# Editing a minibinder against a bacterial alpha/beta hydrolase

The target is an alpha/beta hydrolase from Lactobacillus gasseri. Its site combines a beta strand, a largely hydrophobic helix face and several surrounding loops.

Target sequence: MKTTTIKKLPQINKVVSIAGHYNGYLGEEAGQKAKIKNKETGQPDIYSDGFKQLLPLRMHYPRQIEVLNIYGNKEDGSKSDGSVSVASAQSYKYLINGRAKSYHEVEIKGKNAQHSKLHENEEVDHLLIDLFMEIKIKNIDK

Starting minibinder, 71 residues: MTLELRRLRSFRRRGRRPEAVEARMDPGERITIINLSVATDDDDLRGVLVIIPDDMDADDLVDRLLRRLDR

Co-folded model of the target and the binder:
């Protein structure tokens, strides 16, 4: 008899978002034009259709997750990484709605902050490695 | 909220079991989720989910991280 193994989700302690276009991309109305109207909550003044569909997270975001939100600013006047505006990435805060265990933002600046280069950015590498090493240390102390 | 997880790839590293797991958020959202986790002797997986747009090179990101962690 053949047993079927159900795919098992790992236990997740941390979420890192990189270049998250939660309120859309540049070229879309909200992704291009929206501003964060309340910096404390992260609420944008314009909602994309995708952002509206994500709003239920405000009631359900897991309380055990530590969140690190990483996004780029090329410093070329666009306040974006060339594809995702700073505001679109920052609107993730509103979806979290203060429910996560912690929330921090990191803005990567300059020409190495462009969308296509964020995955190879050394500052981003260091942040991810530090988070992974923190998990490794906690597993040893267990 | 409905989250469907799919394994993007499986790789092995010196007795650890890091996994990359694809998830999508319905509808109209395309993301890649990378699970950087370490299996313990108690079969307890703890990890970091890394959420990136699907137009970002997830393979290069994972390869870079594994090289730095595999010292």
């Amino acid at each position: 008899m053949k047993t079927t193994t159900i795919k098992k989700l790992p236990q997740i302690n941390k979420v890192v978002s990189i270049a998250g276009h939660y309120n859309g991309y540049l070229g879309e109305e909200a992704g291009q034009k929206a501003k964060i109207k309340n910096k404390e909550t992260g609420q944008p003044d314009i909602y994309s259709d995708g952002f509206k569909q994500l709003l239920p997270l405000r009631m359900h975001y897991p309380r055990q997750i530590e969140v690190l939100n990483i996004y780029g600013n090329k410093e070329d006047g666009s306040k974006s990484d060339g594809s995702v505006s700073v505001a679109s990435a920052q609107s993730y805060k509103y979806l979290i709605n203060g429910r996560a265990k912690s929330y921090h933002e990191v803005e990567i600046k300059g020409k190495n902050a462009q969308h296509s280069k964020l995955h190879e950015n050394e500052e981003v590498d260091h942040l991810l490695i530090d988070l992974f090493m923190e998990i490794k240390i906690k597993n040893i102390d267990k | 909220m409905t989250l469907e997880l799919r394994r993007l790839r499986s790789f092995r590293r010196r007795g650890r079991r890091p996994e990359a797991v694809e998830a999508r958020m319905d509808p109209g959202e395309r993301i890649t989720i990378i699970n950087l986790s370490v299996a313990t002797d108690d079969d307890d997986l703890r990890g970091v989910l890394v959420i990136i747009p699907d137009d970002m090179d997830a393979d290069d990101l994972v390869d870079r991280l594994l090289r730095r962690l595999d010292r």

All structures and binding effects here are computed predictions, not experimental findings.

At the start, the binder's fourth strand pairs with the target strand through backbone hydrogen bonds from L49 and I51. The binder's helix lies against target L128, I129 and F132, and the loop before it meets target H115 and H119. Each trial edits the working design, meaning the best so far, and is compared with it. Residues belong to the binder unless marked as the target's.

## Trial 1: M56E/D57L

M56E/D57L is predicted to weaken binding. In the working design, both loop residues rest against target H119, and M56 also reaches target I18. The variant cannot be placed reliably, so its contacts are unknown. A charged glutamate beside a hydrophobic isoleucine may be costly, though either edit could be responsible. Neither is kept.

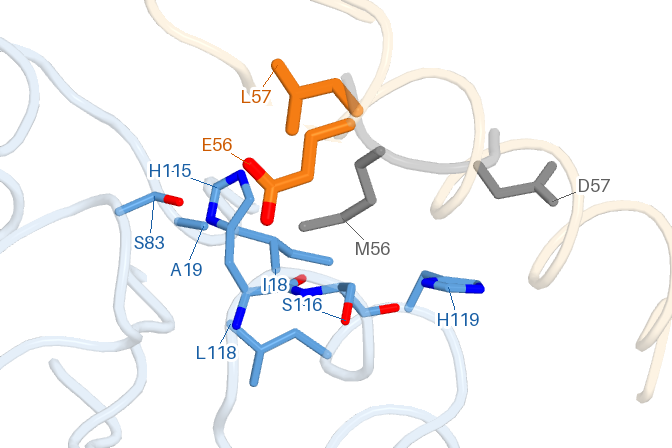
M56E/D57L laid onto the earlier pose near target I18, H115 and H119, with old side chains gray, new ones orange and target residues blue. The close-ups each come from a single predicted structure, whose polar contacts are dashed; the discussion ignores those that don't recur across predictions.

## Trial 2: V48Y/R64K

With V48Y/R64K, the design is less likely to bind, by the model, and the pair is dropped. Strand residue V48 sits among target K14, V16 and I135. Helix residue R64 hydrogen-bonds to the backbone of target E120 and forms a salt bridge with target D125. No dependable pose emerges, but tyrosine may crowd the strand, while lysine keeps the charge without arginine's broad hydrogen-bonding group.

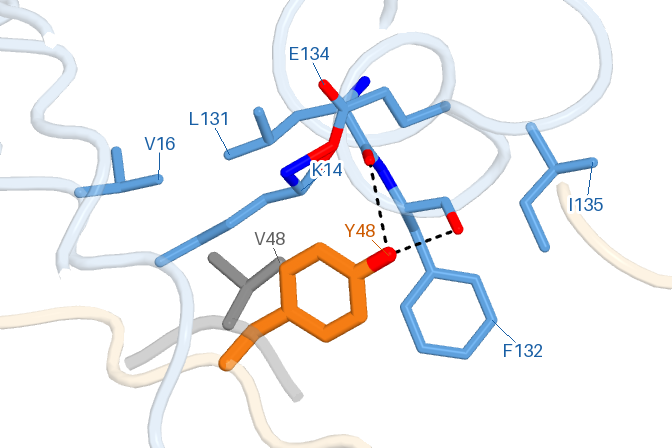
V48Y beside target K14, V16 and I135.

## Trial 3: R30Q/I51K/I52A

R30Q/I51K/I52A is predicted to destabilize the complex and is set aside. R30 only grazes target H21, whereas I51 and I52, on the pairing strand, lie against target V15 and I18 respectively. The variant's placement is uncertain. Charging one isoleucine position and shortening the other plausibly removes hydrophobic support for the pairing.

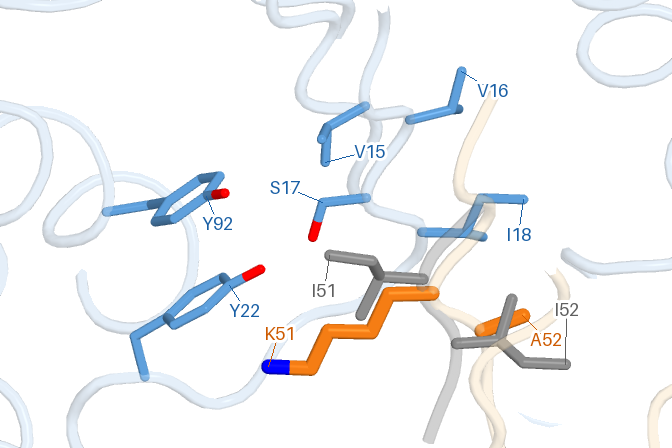
I51K/I52A along target V15, V16, S17 and I18.

## Trial 4: P53A/R68W

The pair P53A/R68W is predicted to be deleterious, so the starting design stands. P53 ends the fourth strand against target A19, H21 and H115, while helix residue R68 touches target I129 and forms a salt bridge with target D125. Alanine lacks proline's rigidity, and tryptophan cannot form that ion pair. Without a trustworthy pose, both explanations remain conjecture.

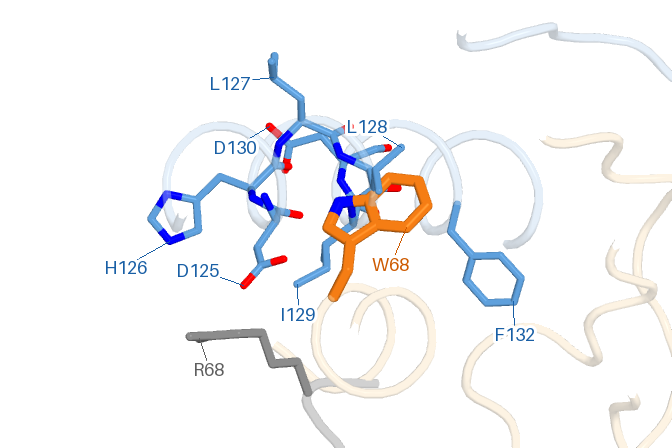
R68W laid onto the earlier pose near target D125 and I129.

## Trial 5: V50I/D60V

V50I/D60V is predicted to strengthen binding. On the strand, I50 keeps valine's contact with target I18 and extends to target L128. On the helix, V60 still touches target H119 but gives up aspartate's hydrogen bond to it. Elsewhere, S37 gains target P10, while V48 and D57 lose some packing. Fuller hydrophobic contact may help, as may removing a negative charge near target E120. Both edits enter the working design.

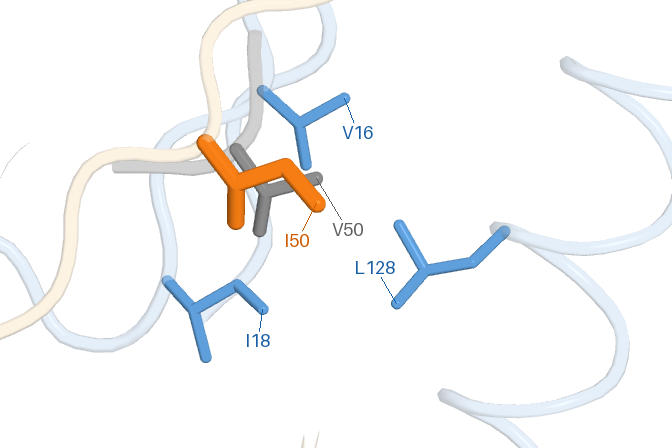
V50I among target V16, I18 and L128.

## Trial 6: I51V/D55L

I51V/D55L is predicted to destabilize the complex severely and is discarded. I51 leans on target V15 while its backbone bonds to target V16 and I18, and loop residue D55 hydrogen-bonds to target H115. The model finds no convincing arrangement for the variant. Leucine's side chain cannot hydrogen-bond and valine offers less packing surface, so either change might matter.

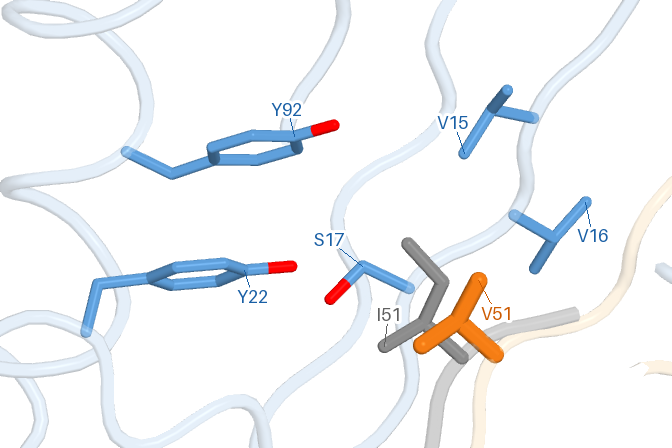
I51V near target V15, S17 and Y22.

## Trial 7: D26F/V38Y/I52K

After D26F/V38Y/I52K, the design is far less likely to bind, by the model. Beforehand, loop residue D26 brushes target G50, V38 on the third strand meets target F132, and I52 covers target I18. The new contacts are unresolved. Lysine may bring charge into a hydrophobic patch, and the aromatic rings may not fit. None of the edits is retained.

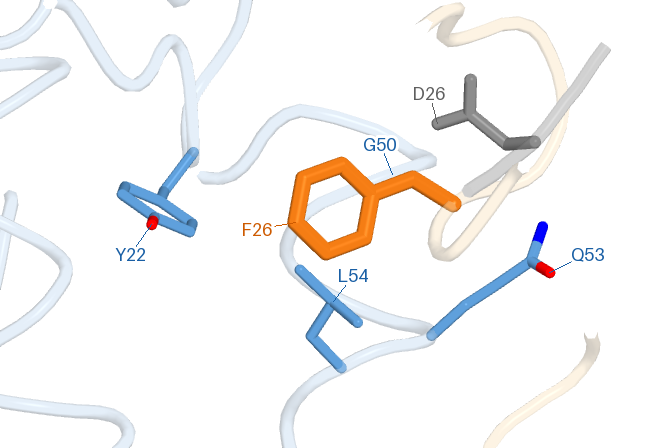
D26F near target G50, Q53 and L54.

## Trial 8: N35Q/T40V

N35Q/T40V, both on the third strand, is predicted to be beneficial and is carried forward. Position 35 shifts its contact from target P10 to target I12, while position 40 stays against target N139. Nearby, D42 gains a backbone hydrogen bond to target K8, and V48 meets target L131. Glutamine's longer reach or valine's preference for strands could seat the sheet better.

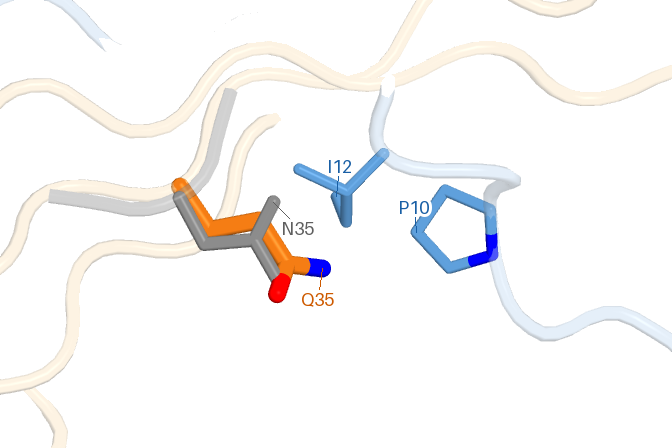
N35Q beside target P10 and I12.

## Trial 9: D26P/P27N

The loop change D26P/P27N is predicted to stabilize the complex. Neither old residue has a steady target contact in the working design. Now P26 rests on target L54, while N27 hydrogen-bonds to the backbone of target G50 and lies against target Q53 and L54. E29 also gains a hydrogen bond to target H21. Moving the proline probably reshapes the loop to suit this target helix, and both edits are adopted.

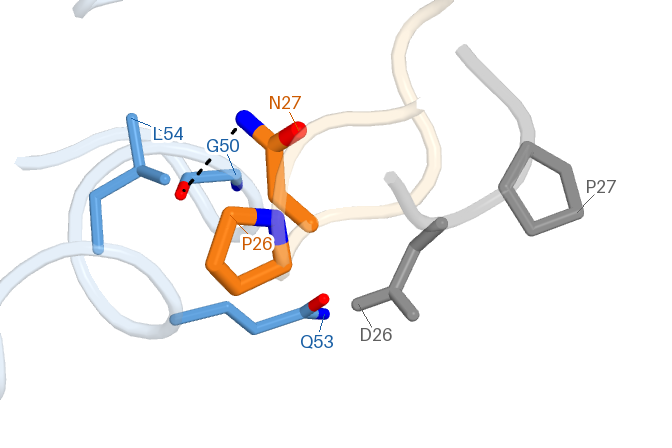
D26P/P27N near target G50, Q53 and L54, with the old binder laid onto the new pose.

## Trial 10: R46H/P53F

R46H/P53F is predicted to weaken binding greatly, leaving the working design unchanged. At one end of the fourth strand, R46 touches target I135 and hydrogen-bonds to target N139. At the other, P53 meets target A19. The variant has no reliable pose. Histidine may be too short, and a need for proline would fit trial 4 too, although neither trial isolates position 53.

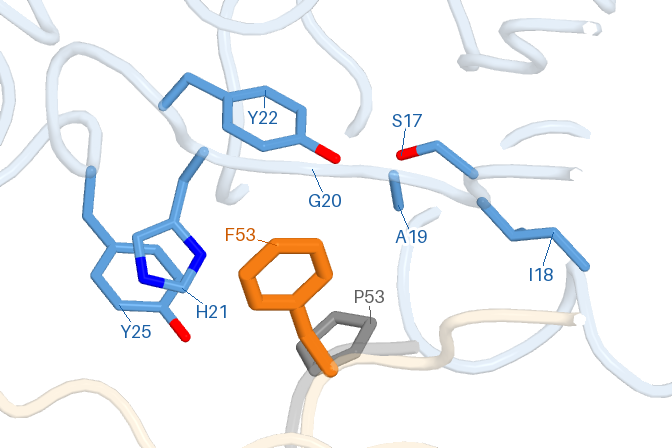
P53F near target A19, H21 and Y22.

## Trial 11: L5I/E29I

L5I/E29I is predicted to be deleterious and is not kept. Position 5, on the first strand, has no steady target contact in either form. On the third strand, I29 touches target H21 and G50 but lacks glutamate's hydrogen bond to the histidine. M25 and P26 also lose packing on target Y22 and L54 respectively. These losses seem to outweigh a new hydrogen bond from R68 to target H126.

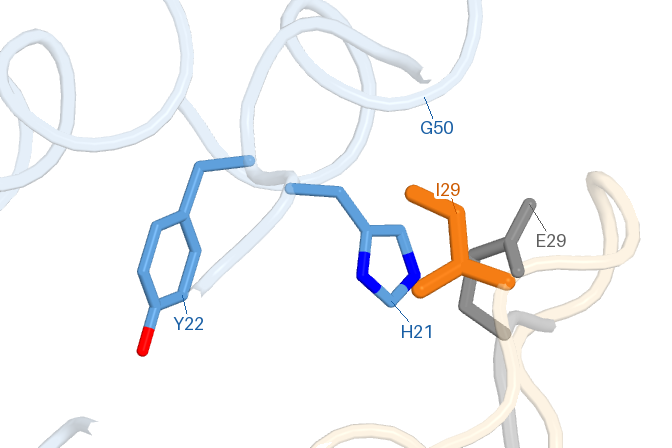
E29I beside target H21, Y22 and G50.

## Trial 12: F11Q/R16Y/Q35L

With F11Q/R16Y/Q35L, the design is more likely to bind, by the model, and all three edits are kept. Loop position 11 has no steady target contact before or after. On the second strand, Y16 meets target F132, where arginine had no lasting partner. L35 keeps glutamine's contacts with target P10 and I12, and R17 gains a hydrogen bond to the backbone of target K8. Better matching of nonpolar surfaces is a reasonable explanation, but no edit can be singled out.

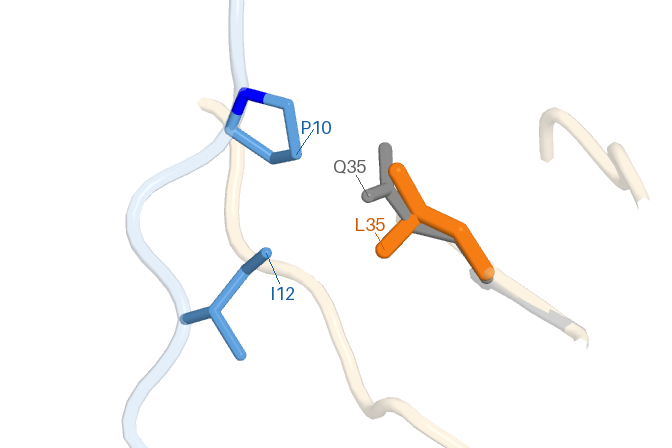
Q35L beside target P10 and I12.

## Trial 13: D41E/G47A/M56L

D41E/G47A/M56L is predicted to destabilize the complex and is dropped. E41, on the third strand, only skims target N139. On the fourth, A47 keeps glycine's backbone bond with target Q11 and adds contact with target P10. L56 trades target I18 for target H115. D57 gains a backbone bond to target H119, but R17 loses its bond to target K8 and P53 leaves target H115, suggesting that small shifts spread across the interface.

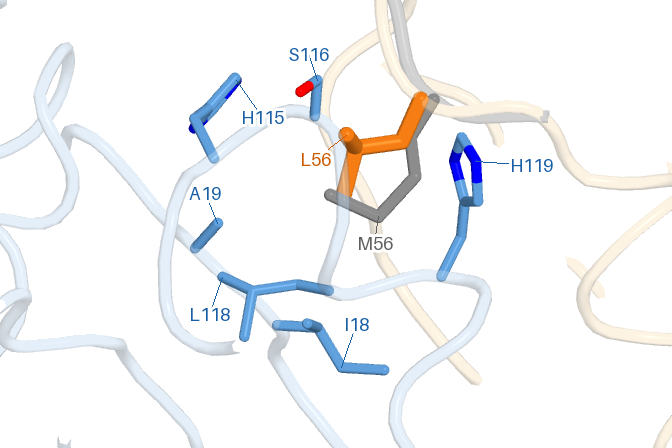
M56L near target I18, H115 and H119.

## Trial 14: D41E/V62A

D41E/V62A is predicted to weaken binding, so neither edit stays. Neither position holds a steady target contact before or after, and direct contacts do not explain the result. Elsewhere, M25 and V48 gain packing, while D43 loses its backbone bond to target K8 and P53 leaves target H115. Shrinking helix residue V62 might loosen the binder's own fold.

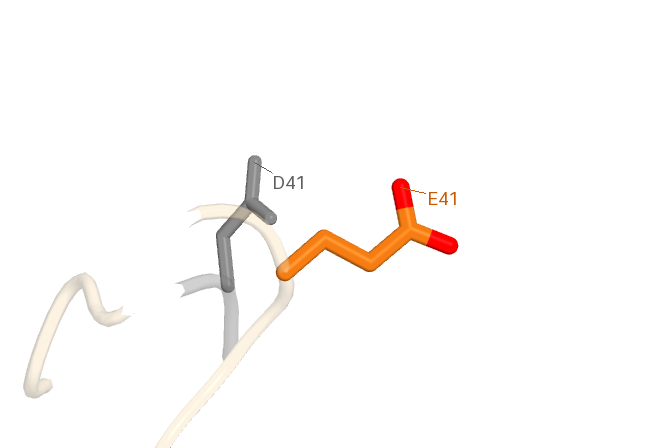
D41E, with no target residue close enough to be drawn.

## Trial 15: D41E/M56L

The pair D41E/M56L is predicted to be neutral, and the working design remains as it is. E41 hardly reaches target N139. L56 again keeps target H119 and exchanges target I18 for target H115, while L61 picks up target I18, perhaps compensating. This variant differs from trial 13 only in retaining G47, which implicates the alanine in that earlier loss.

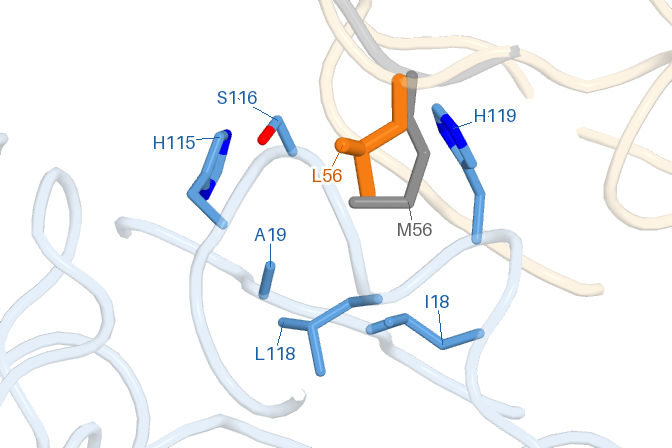
M56L among target I18, H115, L118 and H119.

## Trial 16: G47A/M56L

G47A/M56L leaves the design less likely to bind, by the model, and is set aside. As in trial 13, A47 adds target P10, L56 moves from target I18 to target H115, and R17 loses its bond to target K8. That bond survives in trial 15, so alanine's methyl group may be nudging the target's N-terminal loop away from R17.

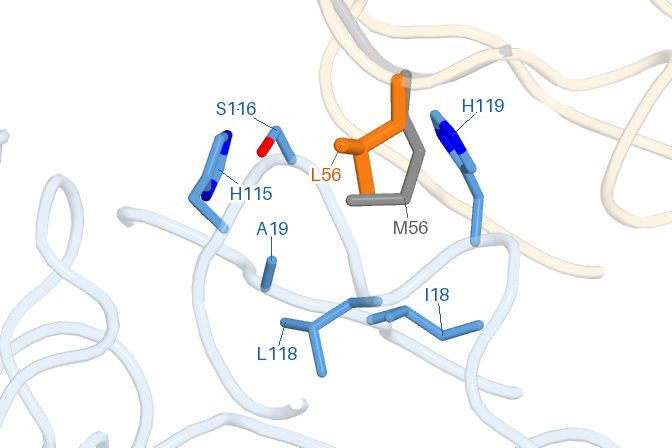
M56L beside target I18, A19, H115 and H119.

## Trial 17: V21Y/D41E/G47A

V21Y/D41E/G47A is predicted to be deleterious and is not adopted. Strand positions 21 and 41 make no lasting target contact in either form. A47 preserves the backbone bond with target Q11, yet R17 again loses target K8. E29 and L65 also lose packing on target H21 and F132 respectively. The pattern fits a preference for glycine at 47, though V21Y may contribute.

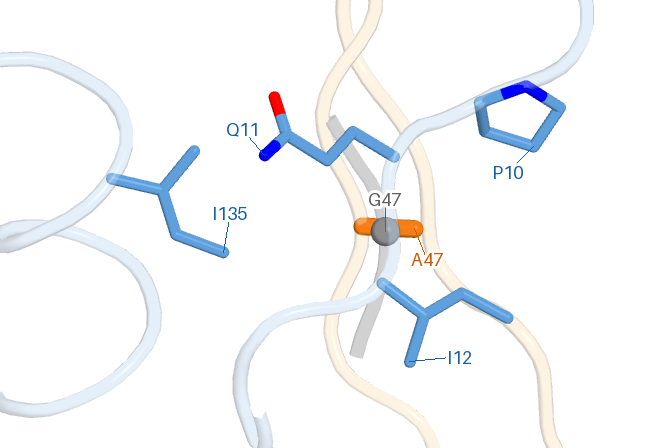
G47A near target P10, Q11 and I12.

## Trial 18: I52T/L65F/L69F

I52T/L65F/L69F is predicted to weaken binding sharply and is discarded. T52 still meets target I18, and F65 retains target L128, I129 and F132. F69 keeps target I129 but moves from target F132 to target M133 and K136. Elsewhere, R17 loses target K8 and L49 loses target V15. The contacts alone hardly explain so large a drop. A buried hydroxyl or crowding by the rings may be responsible.

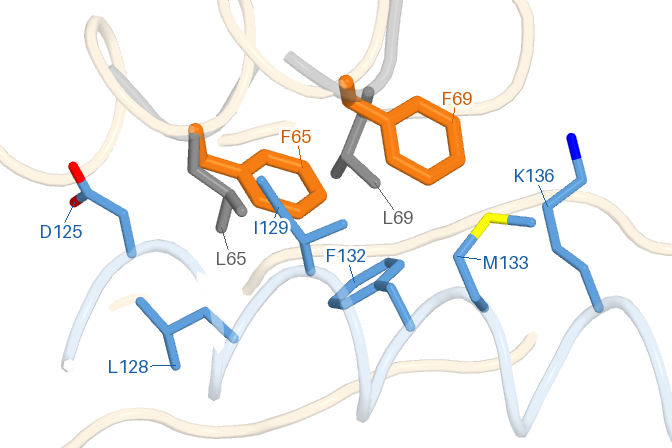
L65F/L69F against target L128, I129, F132, M133 and K136.

## The final design and what the target favors

The best design comes from trial 12 and carries F11Q/R16Y/D26P/P27N/N35L/T40V/V50I/D60V. By the model, it is far more likely to bind than the starting design.

Final sequence: MTLELRRLRSQRRRGYRPEAVEARMPNGERITIILLSVAVDDDDLRGVLIIIPDDMDADVLVDRLLRRLDR

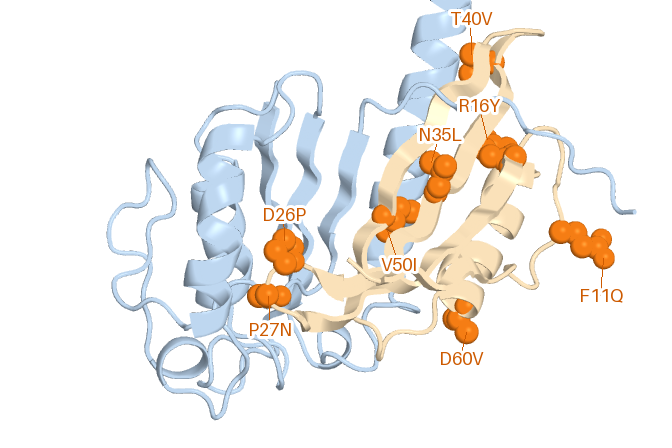
The whole final complex, with the target pale blue, the binder pale orange and side chains that differ from the start as orange spheres.

The predictions favor a binder strand that pairs with target Q11, K14, V16 and I18, with glycine at 47, aliphatic side chains from 48 to 52, and proline at 53. Beside it, L61, L65 and L69 cover the hydrophobic target helix, with L36, V38 and aromatic Y16 gathered around target F132. Nonpolar L35, V40 and V60 and the P26–N27 loop also belong to favored combinations, though their separate contributions are unknown.

Around this core, the favored design keeps specific polar partners: E29 for target H21, D55 for target H115, and R64 for target E120 and D125. Since edits come in groups, most cautions are tentative. The predictions argue against charged, polar or smaller residues at 51 and 52, replacing G47 or P53, removing those polar partners, and putting aromatic bulk at 38, 48, 65, 68 or 69.